Replacements in a minibinder against threonylcarbamoyl-AMP synthase

The target is bacterial threonylcarbamoyl-AMP synthase.

Target sequence: MKRNNLQQASEKLHTGGVIAYPTESCYGLGCDPKDEQAIKMLLKIKHRDWTKGLILIAASVEQLYPYIDTNKFNIDKTEPGWPGPITWVVPAAENVSQYLRGDHAGIAVRVSDHPLTALICRTFDGPIVSTSANPEGCPPALSARDVRRYFGDKIDFIVKGSLGRLKKPTPIYDVLSGLCLRT

Starting binder sequence: DEDEDEEGVSEEERLDNRRNRLFTKTFYRLEDKYPGISRAEIFYYVVDLYMSGNFEEIKRLAQ

Modelled complex:
Amino acid sequence: MKRNNLQQASEKLHTGGVIAYPTESCYGLGCDPKDEQAIKMLLKIKHRDWTKGLILIAASVEQLYPYIDTNKFNIDKTEPGWPGPITWVVPAAENVSQYLRGDHAGIAVRVSDHPLTALICRTFDGPIVSTSANPEGCPPALSARDVRRYFGDKIDFIVKGSLGRLKKPTPIYDVLSGLCLRT
Amino acid sequence: DEDEDEEGVSEEERLDNRRNRLFTKTFYRLEDKYPGISRAEIFYYVVDLYMSGNFEEIKRLAQ
């Protein structure tokens, strides 16, 4: 049976691949958040300092529960903005890879309202790592062509589709302090 | 569609790419048309059409 490209992307994620895919404002790079070697490869491809951490993007808050410590914050604080273009830094679950968290105790998470992004997470049946599809210091990719220009064959699969309606990356808030970390 | 002209892209891949764009377009059109319906309800409705292969209905809804 012929698999569609969402099923192909999901298979790459499950085998430790790095994919590119559309998000609200730009193409993102992603991998399985449970696969530390895939996370390290993503960081290498992007030339990103691991201490900065990465975002975990999901189709629902339920997908995030294995990665967040709901005993340490009020999950209802995130409810008004999700699904939506808002990223929260929340207390991380104990077993979350340091390469996902960076040198922080918390983890940046988002329940996306971009329909194709959400469909990718739903097909994978879990959240995926998310970071803008560009080498560190370069502008984010806005198309599959930009992704190929930046990364060539280093990306295992590209899900092509339309970007969402956001003109810049999502704002980021810290759930414990309420402070805006990125506008 | 600009991606249709890429060398080495199979007919099936072109169709998948169009379906992904159609899915996204339809979702936003329904969201704009029915602001009283939650994004989750619109999403699950269009996902069900997508997963059942009902792309003609998705296309009709995008108009």
């Amino acid at each position: 049976m012929k698999r569609n490209n969402l099923q192909q992307a999901s298979e790459k994620l499950h085998t430790g691949g790095v994919i590119a895919y559309p998000t609200e404002s730009c193409y993102g790079l992603g991998c399985d958040p449970k696969d530390e070697q895939a996370i390290k490869m993503l960081l290498k491809i992007k030339h990103r300092d691991w201490t900065k951490g990465l975002i975990l993007i999901a189709a629902s808050v339920e997908q995030l529960y294995p990665y967040i410590d709901t005993n340490k914050f009020n999950i209802d604080k995130t409810e008004p903005g999700w699904p939506g273009p808002i990223t929260w830094v929340v207390p991380a679950a104990e077993n979350v890879s340091q390469y996902l968290r960076g040198d922080h105790a918390g983890i940046a998470v988002r329940v996306s309202d971009h329909p194709l992004t959400a469909l990718i997470c739903r097909t994978f049946d879990g959240p995926i790592v998310s970071t803008s599809a560009n080498p560190e210091g370069c502008p984010p990719a806005l198309s599959a062509r930009d992704v190929r220009r930046y990364f060539g064959d280093k990306i295992d699969f590209i899900v092509k589709g339309s970007l969402g309606r956001l003109k810049k990356p999502t704002p980021i808030y810290d759930v414990l302090s309420g402070l805006c970390l990125r506008t | 569609d600009e991606d249709e002209d890429e060398e080495g892209v199979s007919e099936e891949e072109r169709l998948d790419n169009r379906r992904n764009r159609l899915f996204t377009k339809t979702f936003y059109r329904l969201e704009d048309k029915y602001p009283g319906i939650s994004r989750a309800e619109i999403f699950y409705y269009v996902v069900d059409l997508y997963m059942s292969g009902n792309f003609e209905e998705i296309k009709r809804l995008a108009q």

Every structure and every change in binding described here comes from computation, and none has been confirmed by experiment.

1. Q: Our template, the best design so far, is the starting binder. If we introduce N17K, does predicted binding go down? A: Yes, it drops sharply. N17, in the binder's first helix, hydrogen-bonds to the target's N5 and rests against its K160. With lysine there, the complex cannot be modelled reliably, so we have no new contacts to read. Plausibly the longer side chain loses the hydrogen bond and brings a positive charge too near K160.

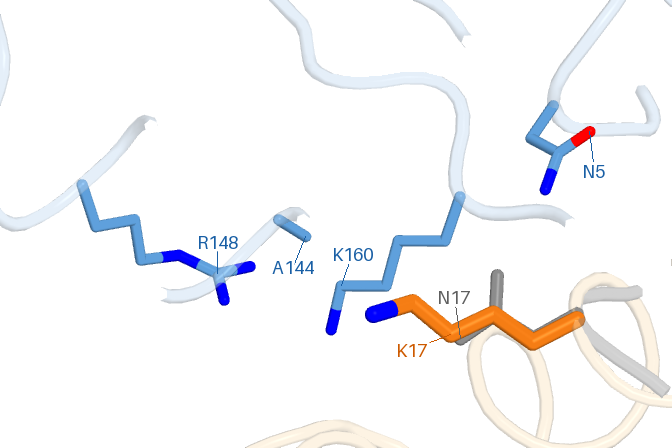
N17K near the target's N5, A144, R148 and K160, with the variant laid onto the earlier design's pose, the old side chain gray, the new one orange and target residues blue. Only one of the repeated predictions is pictured each time, with dashes for its possible hydrogen bonds; some don't hold up in repeat predictions, and the text doesn't count them.

2. Q: Does E12A give the target a stronger partner than the template? A: No, it is predicted to be a weaker one. E12, also in the first helix, lies against the target's K2, whereas alanine makes no lasting contact. Losing an acidic group beside a lysine could account for the decline, though that is only an inference from this template.

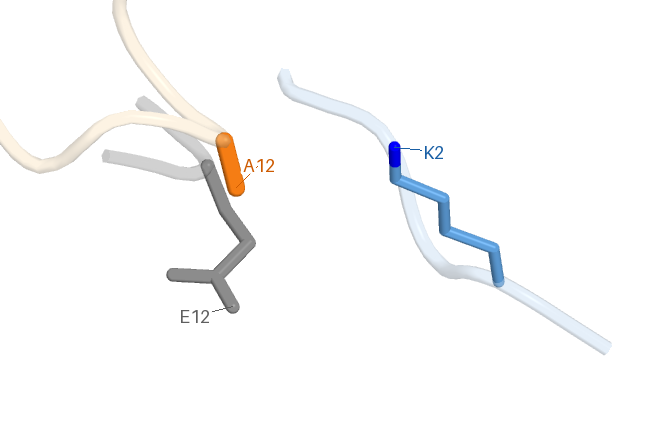
E12A beside the target's K2.

3. Q: How does the V47I variant bind compared with the template? A: More weakly, by prediction. V47, in the second helix, touches the target's L119, and isoleucine reaches R122 as well. Elsewhere, the binder's F43 and Y44 pick up the target's P83, and F43 also meets D113, but the binder's T24, Y28 and F43 all lose the target's P115. The extra methyl group may shift the helices, trading a good hydrophobic fit around that proline for less useful contacts.

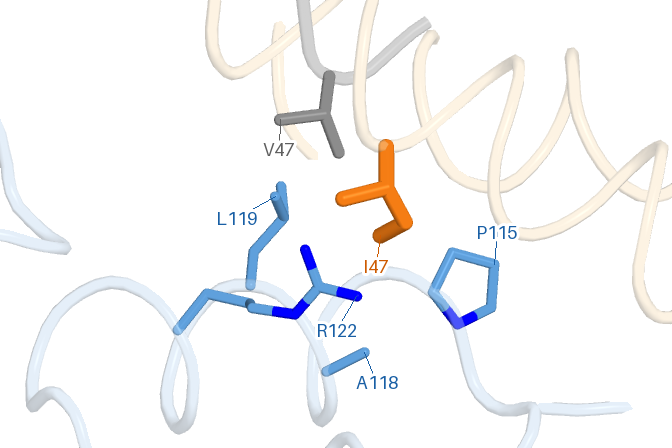
V47I with the target's P115, A118, L119 and R122.

4. Q: Would F27H disrupt binding to the target? A: No, it enhances predicted binding, and this variant becomes the template. Histidine sits against the target's P115 from the first helix, just as phenylalanine does, and a salt bridge appears between the binder's E31 and the target's R165. A smaller, more polar ring may suit this spot while still offering the proline a flat face. The new bridge may help too, but we cannot separate the two effects.

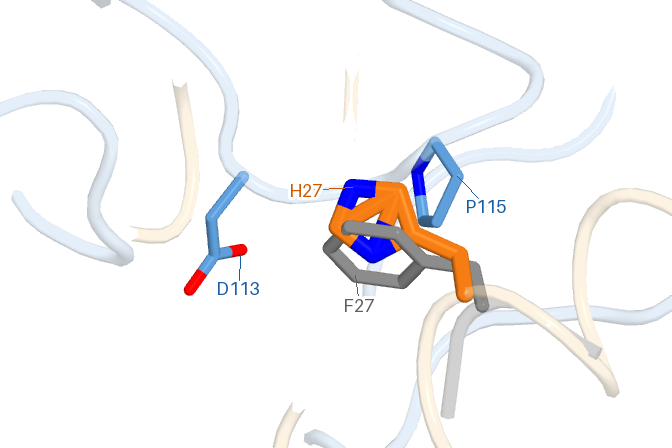
F27H with the target's D113 and P115.

5. Q: True or false: the D16N variant and the template bind about equally? A: False; the variant is predicted to bind far worse. D16, in the first helix, nestles against the target's N4 and N5 and hydrogen-bonds to the backbone of N5. The variant yields no trustworthy placement on the target. Asparagine is nearly the same size as aspartate, which suggests that the charged carboxylate itself matters, perhaps as a stronger acceptor for a backbone NH.

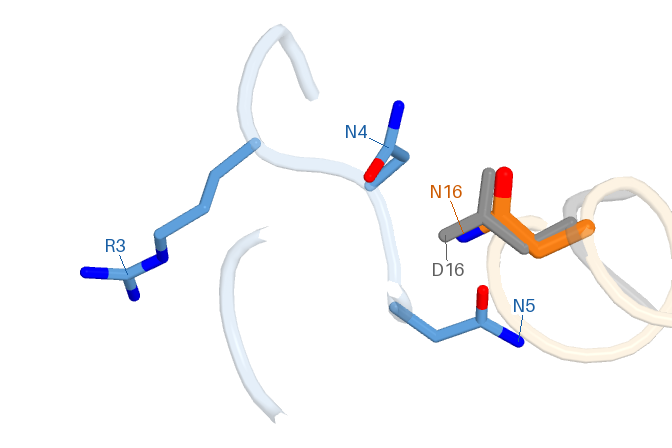
D16N with the target's R3, N4 and N5.

6. Q: If we introduce E4P, does predicted binding fall? A: No, it holds about steady, and we keep the template. E4, in the binder's opening loop, forms a salt bridge with the target's R145, while proline has no persistent partner. An exposed ion pair on a flexible tail is probably worth little, since water competes for both charges.

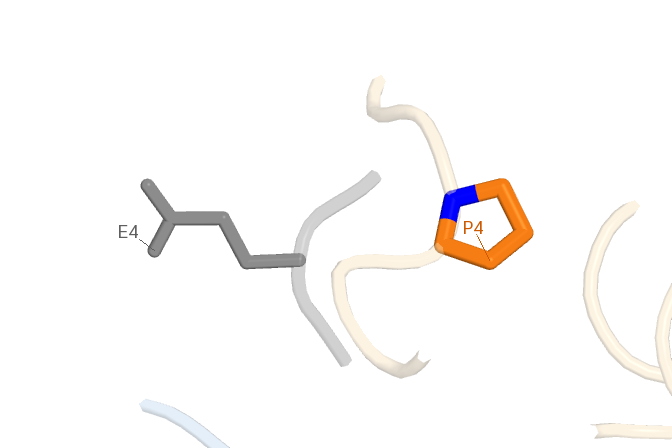
E4P, with the old binder laid onto the new pose and no target residue near enough to draw.

7. Q: Is the E12D variant a stronger partner for the target than the template? A: No, it is computed to be roughly equivalent, and the template stays. In this template, E12 both touches the target's K2 and forms a salt bridge with it. The shorter aspartate keeps the touch but loses the bridge, so that ion pair appears to contribute little.

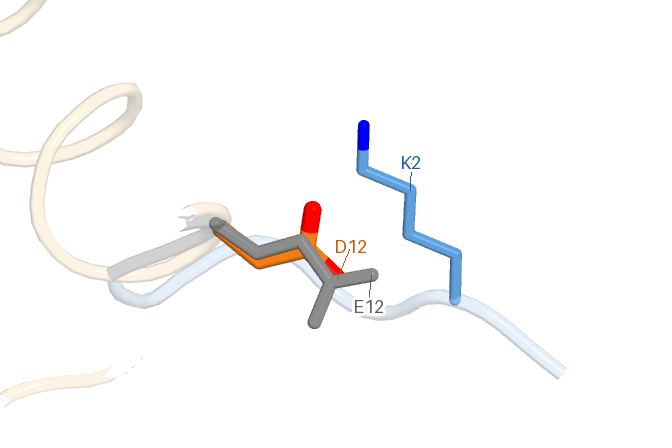
E12D beside the target's K2.

8. Q: How does binding with Y28F compare with the template's? A: It is predicted to be weaker. Y28, in the first helix, lies against the target's P115, G164 and R165, and phenylalanine meets the same residues. The contacts therefore do not explain the loss. Only the hydroxyl is gone, so we can infer that it is useful, without knowing how.

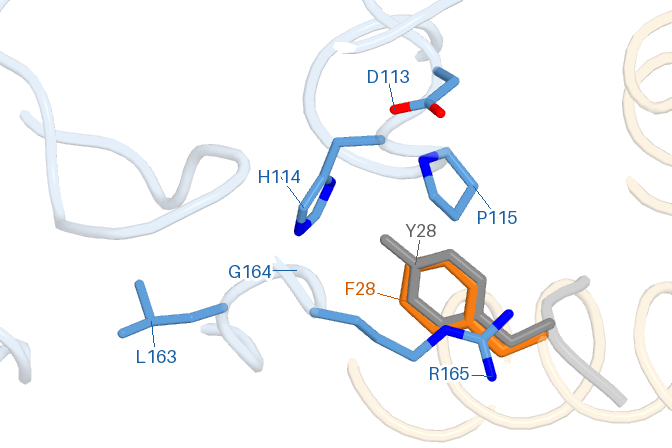
Y28F among the target's D113, H114, P115, L163, G164 and R165.

9. Q: Would E31M disrupt binding? A: Yes, predicted binding suffers. E31, in the first helix, makes the salt bridge with the target's R165 that appeared in step 4. Methionine only grazes the target's D113 and R165. It has a similar reach but no charge, and a nonpolar side chain seems a poor match between these charged neighbours.

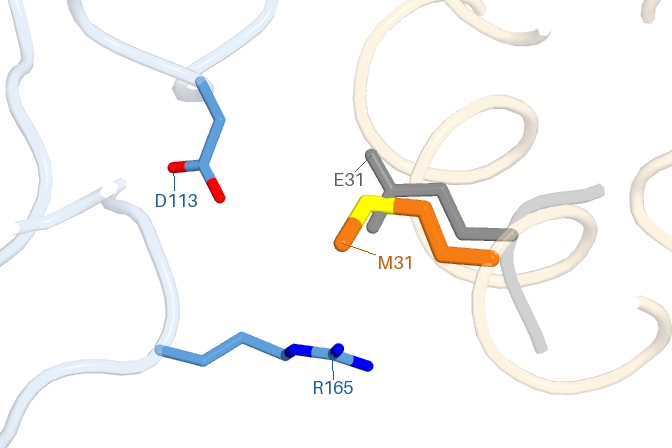
E31M with the target's D113 and R165.

10. Q: True or false: F23Y leaves binding about where the template has it? A: False; the variant is modelled as binding worse. F23, in the first helix, covers a hydrophobic patch formed by the target's P115, L116 and L119. Tyrosine keeps those contacts and adds a hydrogen bond to the backbone of P115. The cost of taking a hydroxyl out of water and fitting it into this greasy patch may exceed what the bond repays.

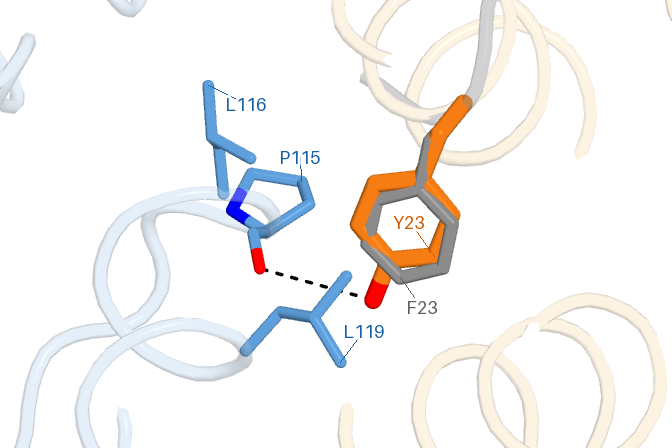
F23Y against the target's P115, L116 and L119.

11. Q: If we introduce E12A again, now on the template carrying H27, does predicted binding go down? A: No, it stays about level, and the template is retained. Alanine gives up both the contact and the salt bridge with the target's K2. The same replacement costs something in step 2, and the local contacts do not account for the difference. Together with step 7, this suggests a peripheral position whose value depends on the rest of the design.

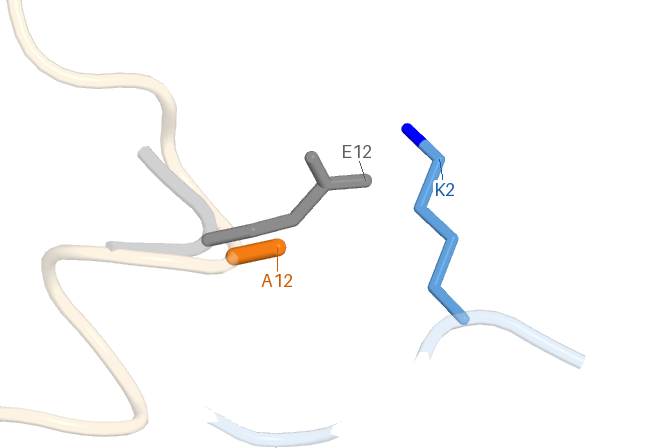
E12A on the H27 template, beside the target's K2.

12. Q: Does N20W offer the target a stronger partner? A: No, the prediction is a much weaker one. From the first helix, N20 hydrogen-bonds to the target's N5 and to the backbone of its K160, while touching L116. With tryptophan, no dependable arrangement of the complex emerges. A small amide can link those two stretches of the target, whereas a bulky indole probably neither fits nor reproduces both bonds.

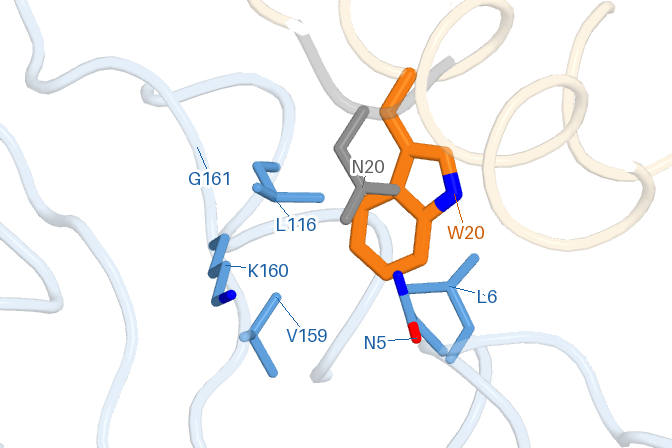
N20W among the target's N5, L6, L116, V159, K160 and G161.

13. Q: How does the Y44E variant bind relative to the template? A: It is predicted to bind more tightly, and it becomes the template, with H27 carried along. Y44, in the second helix, only brushes the target's R122, whereas glutamate forms a salt bridge with it. The binder's Y50 also gains a hydrogen bond to the target's N4, while F23 loses the target's L116 and V47 loses R122. Exchanging an underused ring for a complementary charge is the likeliest source of the gain.

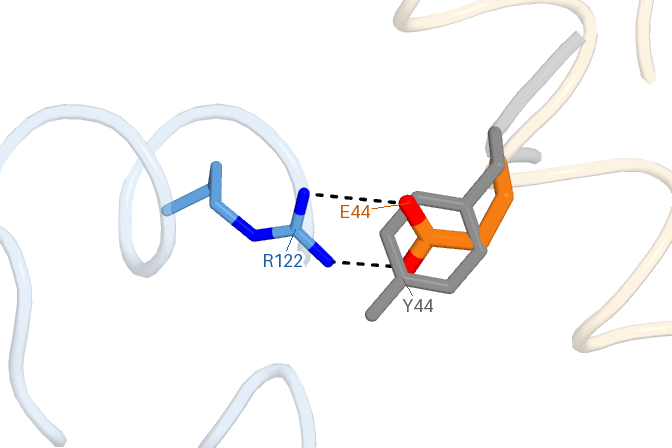
Y44E beside the target's R122.

14. Q: Would E31K disrupt binding? A: Yes, it weakens binding in the prediction. In the current template, E31 just skims the target's D113 and no longer shows its bridge to R165. Lysine finds no stable partner, not even D113. Elsewhere, the binder's F23 regains the target's L116 and F43 regains P115, while A40 loses P83. Since methionine also does worse here, a negative charge near the target's R165 may help even without a fixed bridge.

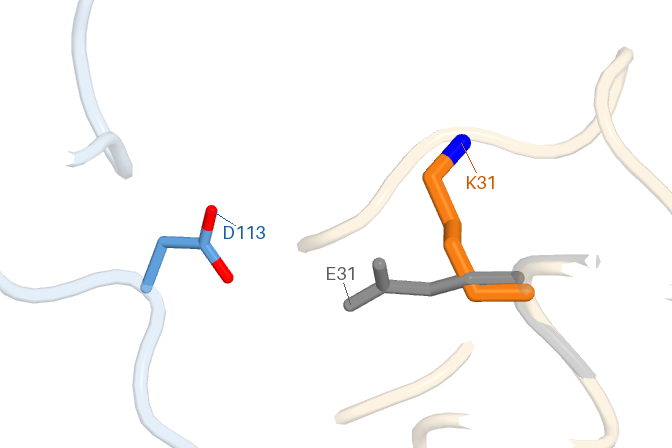
E31K near the target's D113.

15. Q: True or false: the V9L variant and the template bind about equally? A: True, their predicted binding is about the same, so the template stands. In the opening loop, valine and leucine alike make only glancing contact with the target's K160. The binder's D5 gains a salt bridge with the target's R148, plus contact and a backbone hydrogen bond with K160. As in step 6, contacts from this tail seem to count for little.

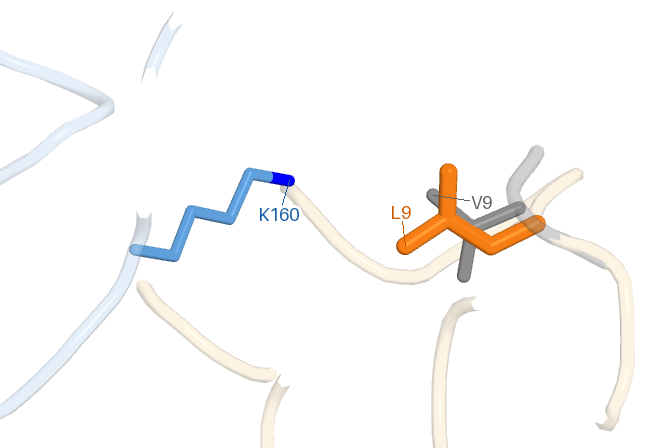
V9L near the target's K160.

The best design overall carries F27H and Y44E. It is predicted to bind far better than the starting binder, and its interface is modelled with confidence.

Final binder sequence: DEDEDEEGVSEEERLDNRRNRLFTKTHYRLEDKYPGISRAEIFEYVVDLYMSGNFEEIKRLAQ

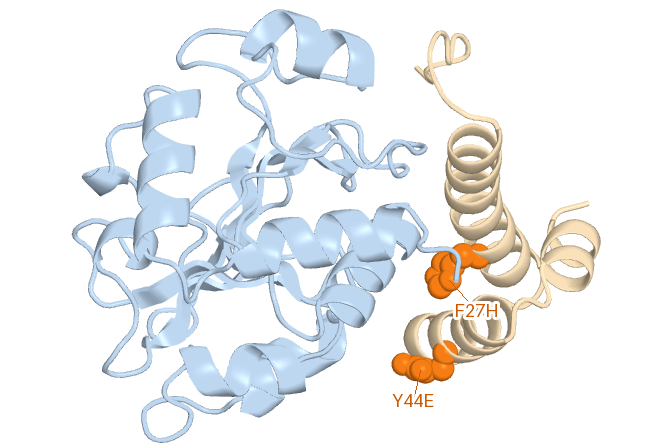
The whole final complex, with the target pale blue, the binder pale orange and the side chains that differ from the start as orange spheres.

What does this target want from a binder? Above all, the predictions favor keeping the small polar side chains D16, N17 and N20, which hydrogen-bond to the target's N5 and the backbone of its K160. Removing the charge at 16, adding a long positive side chain at 17 and adding bulk at 20 are the costliest changes tried.

Around the target's P115 and L119, the predictions favor closely fitted side chains: phenylalanine over tyrosine at binder position 23, histidine over phenylalanine at 27, tyrosine over phenylalanine at 28, and valine over isoleucine at 47.

Near the target's arginines they favor acids, with E44 facing R122 and E31 near R165, where methionine and lysine are best avoided. The binder's D32 and R39 also pair with the target's R165 and D113, though neither is tested. Binder positions 4, 9 and, less consistently, 12 tolerate the replacements tried, so the design effort is better spent on the polar anchors, the hydrophobic patch and the charges beside it.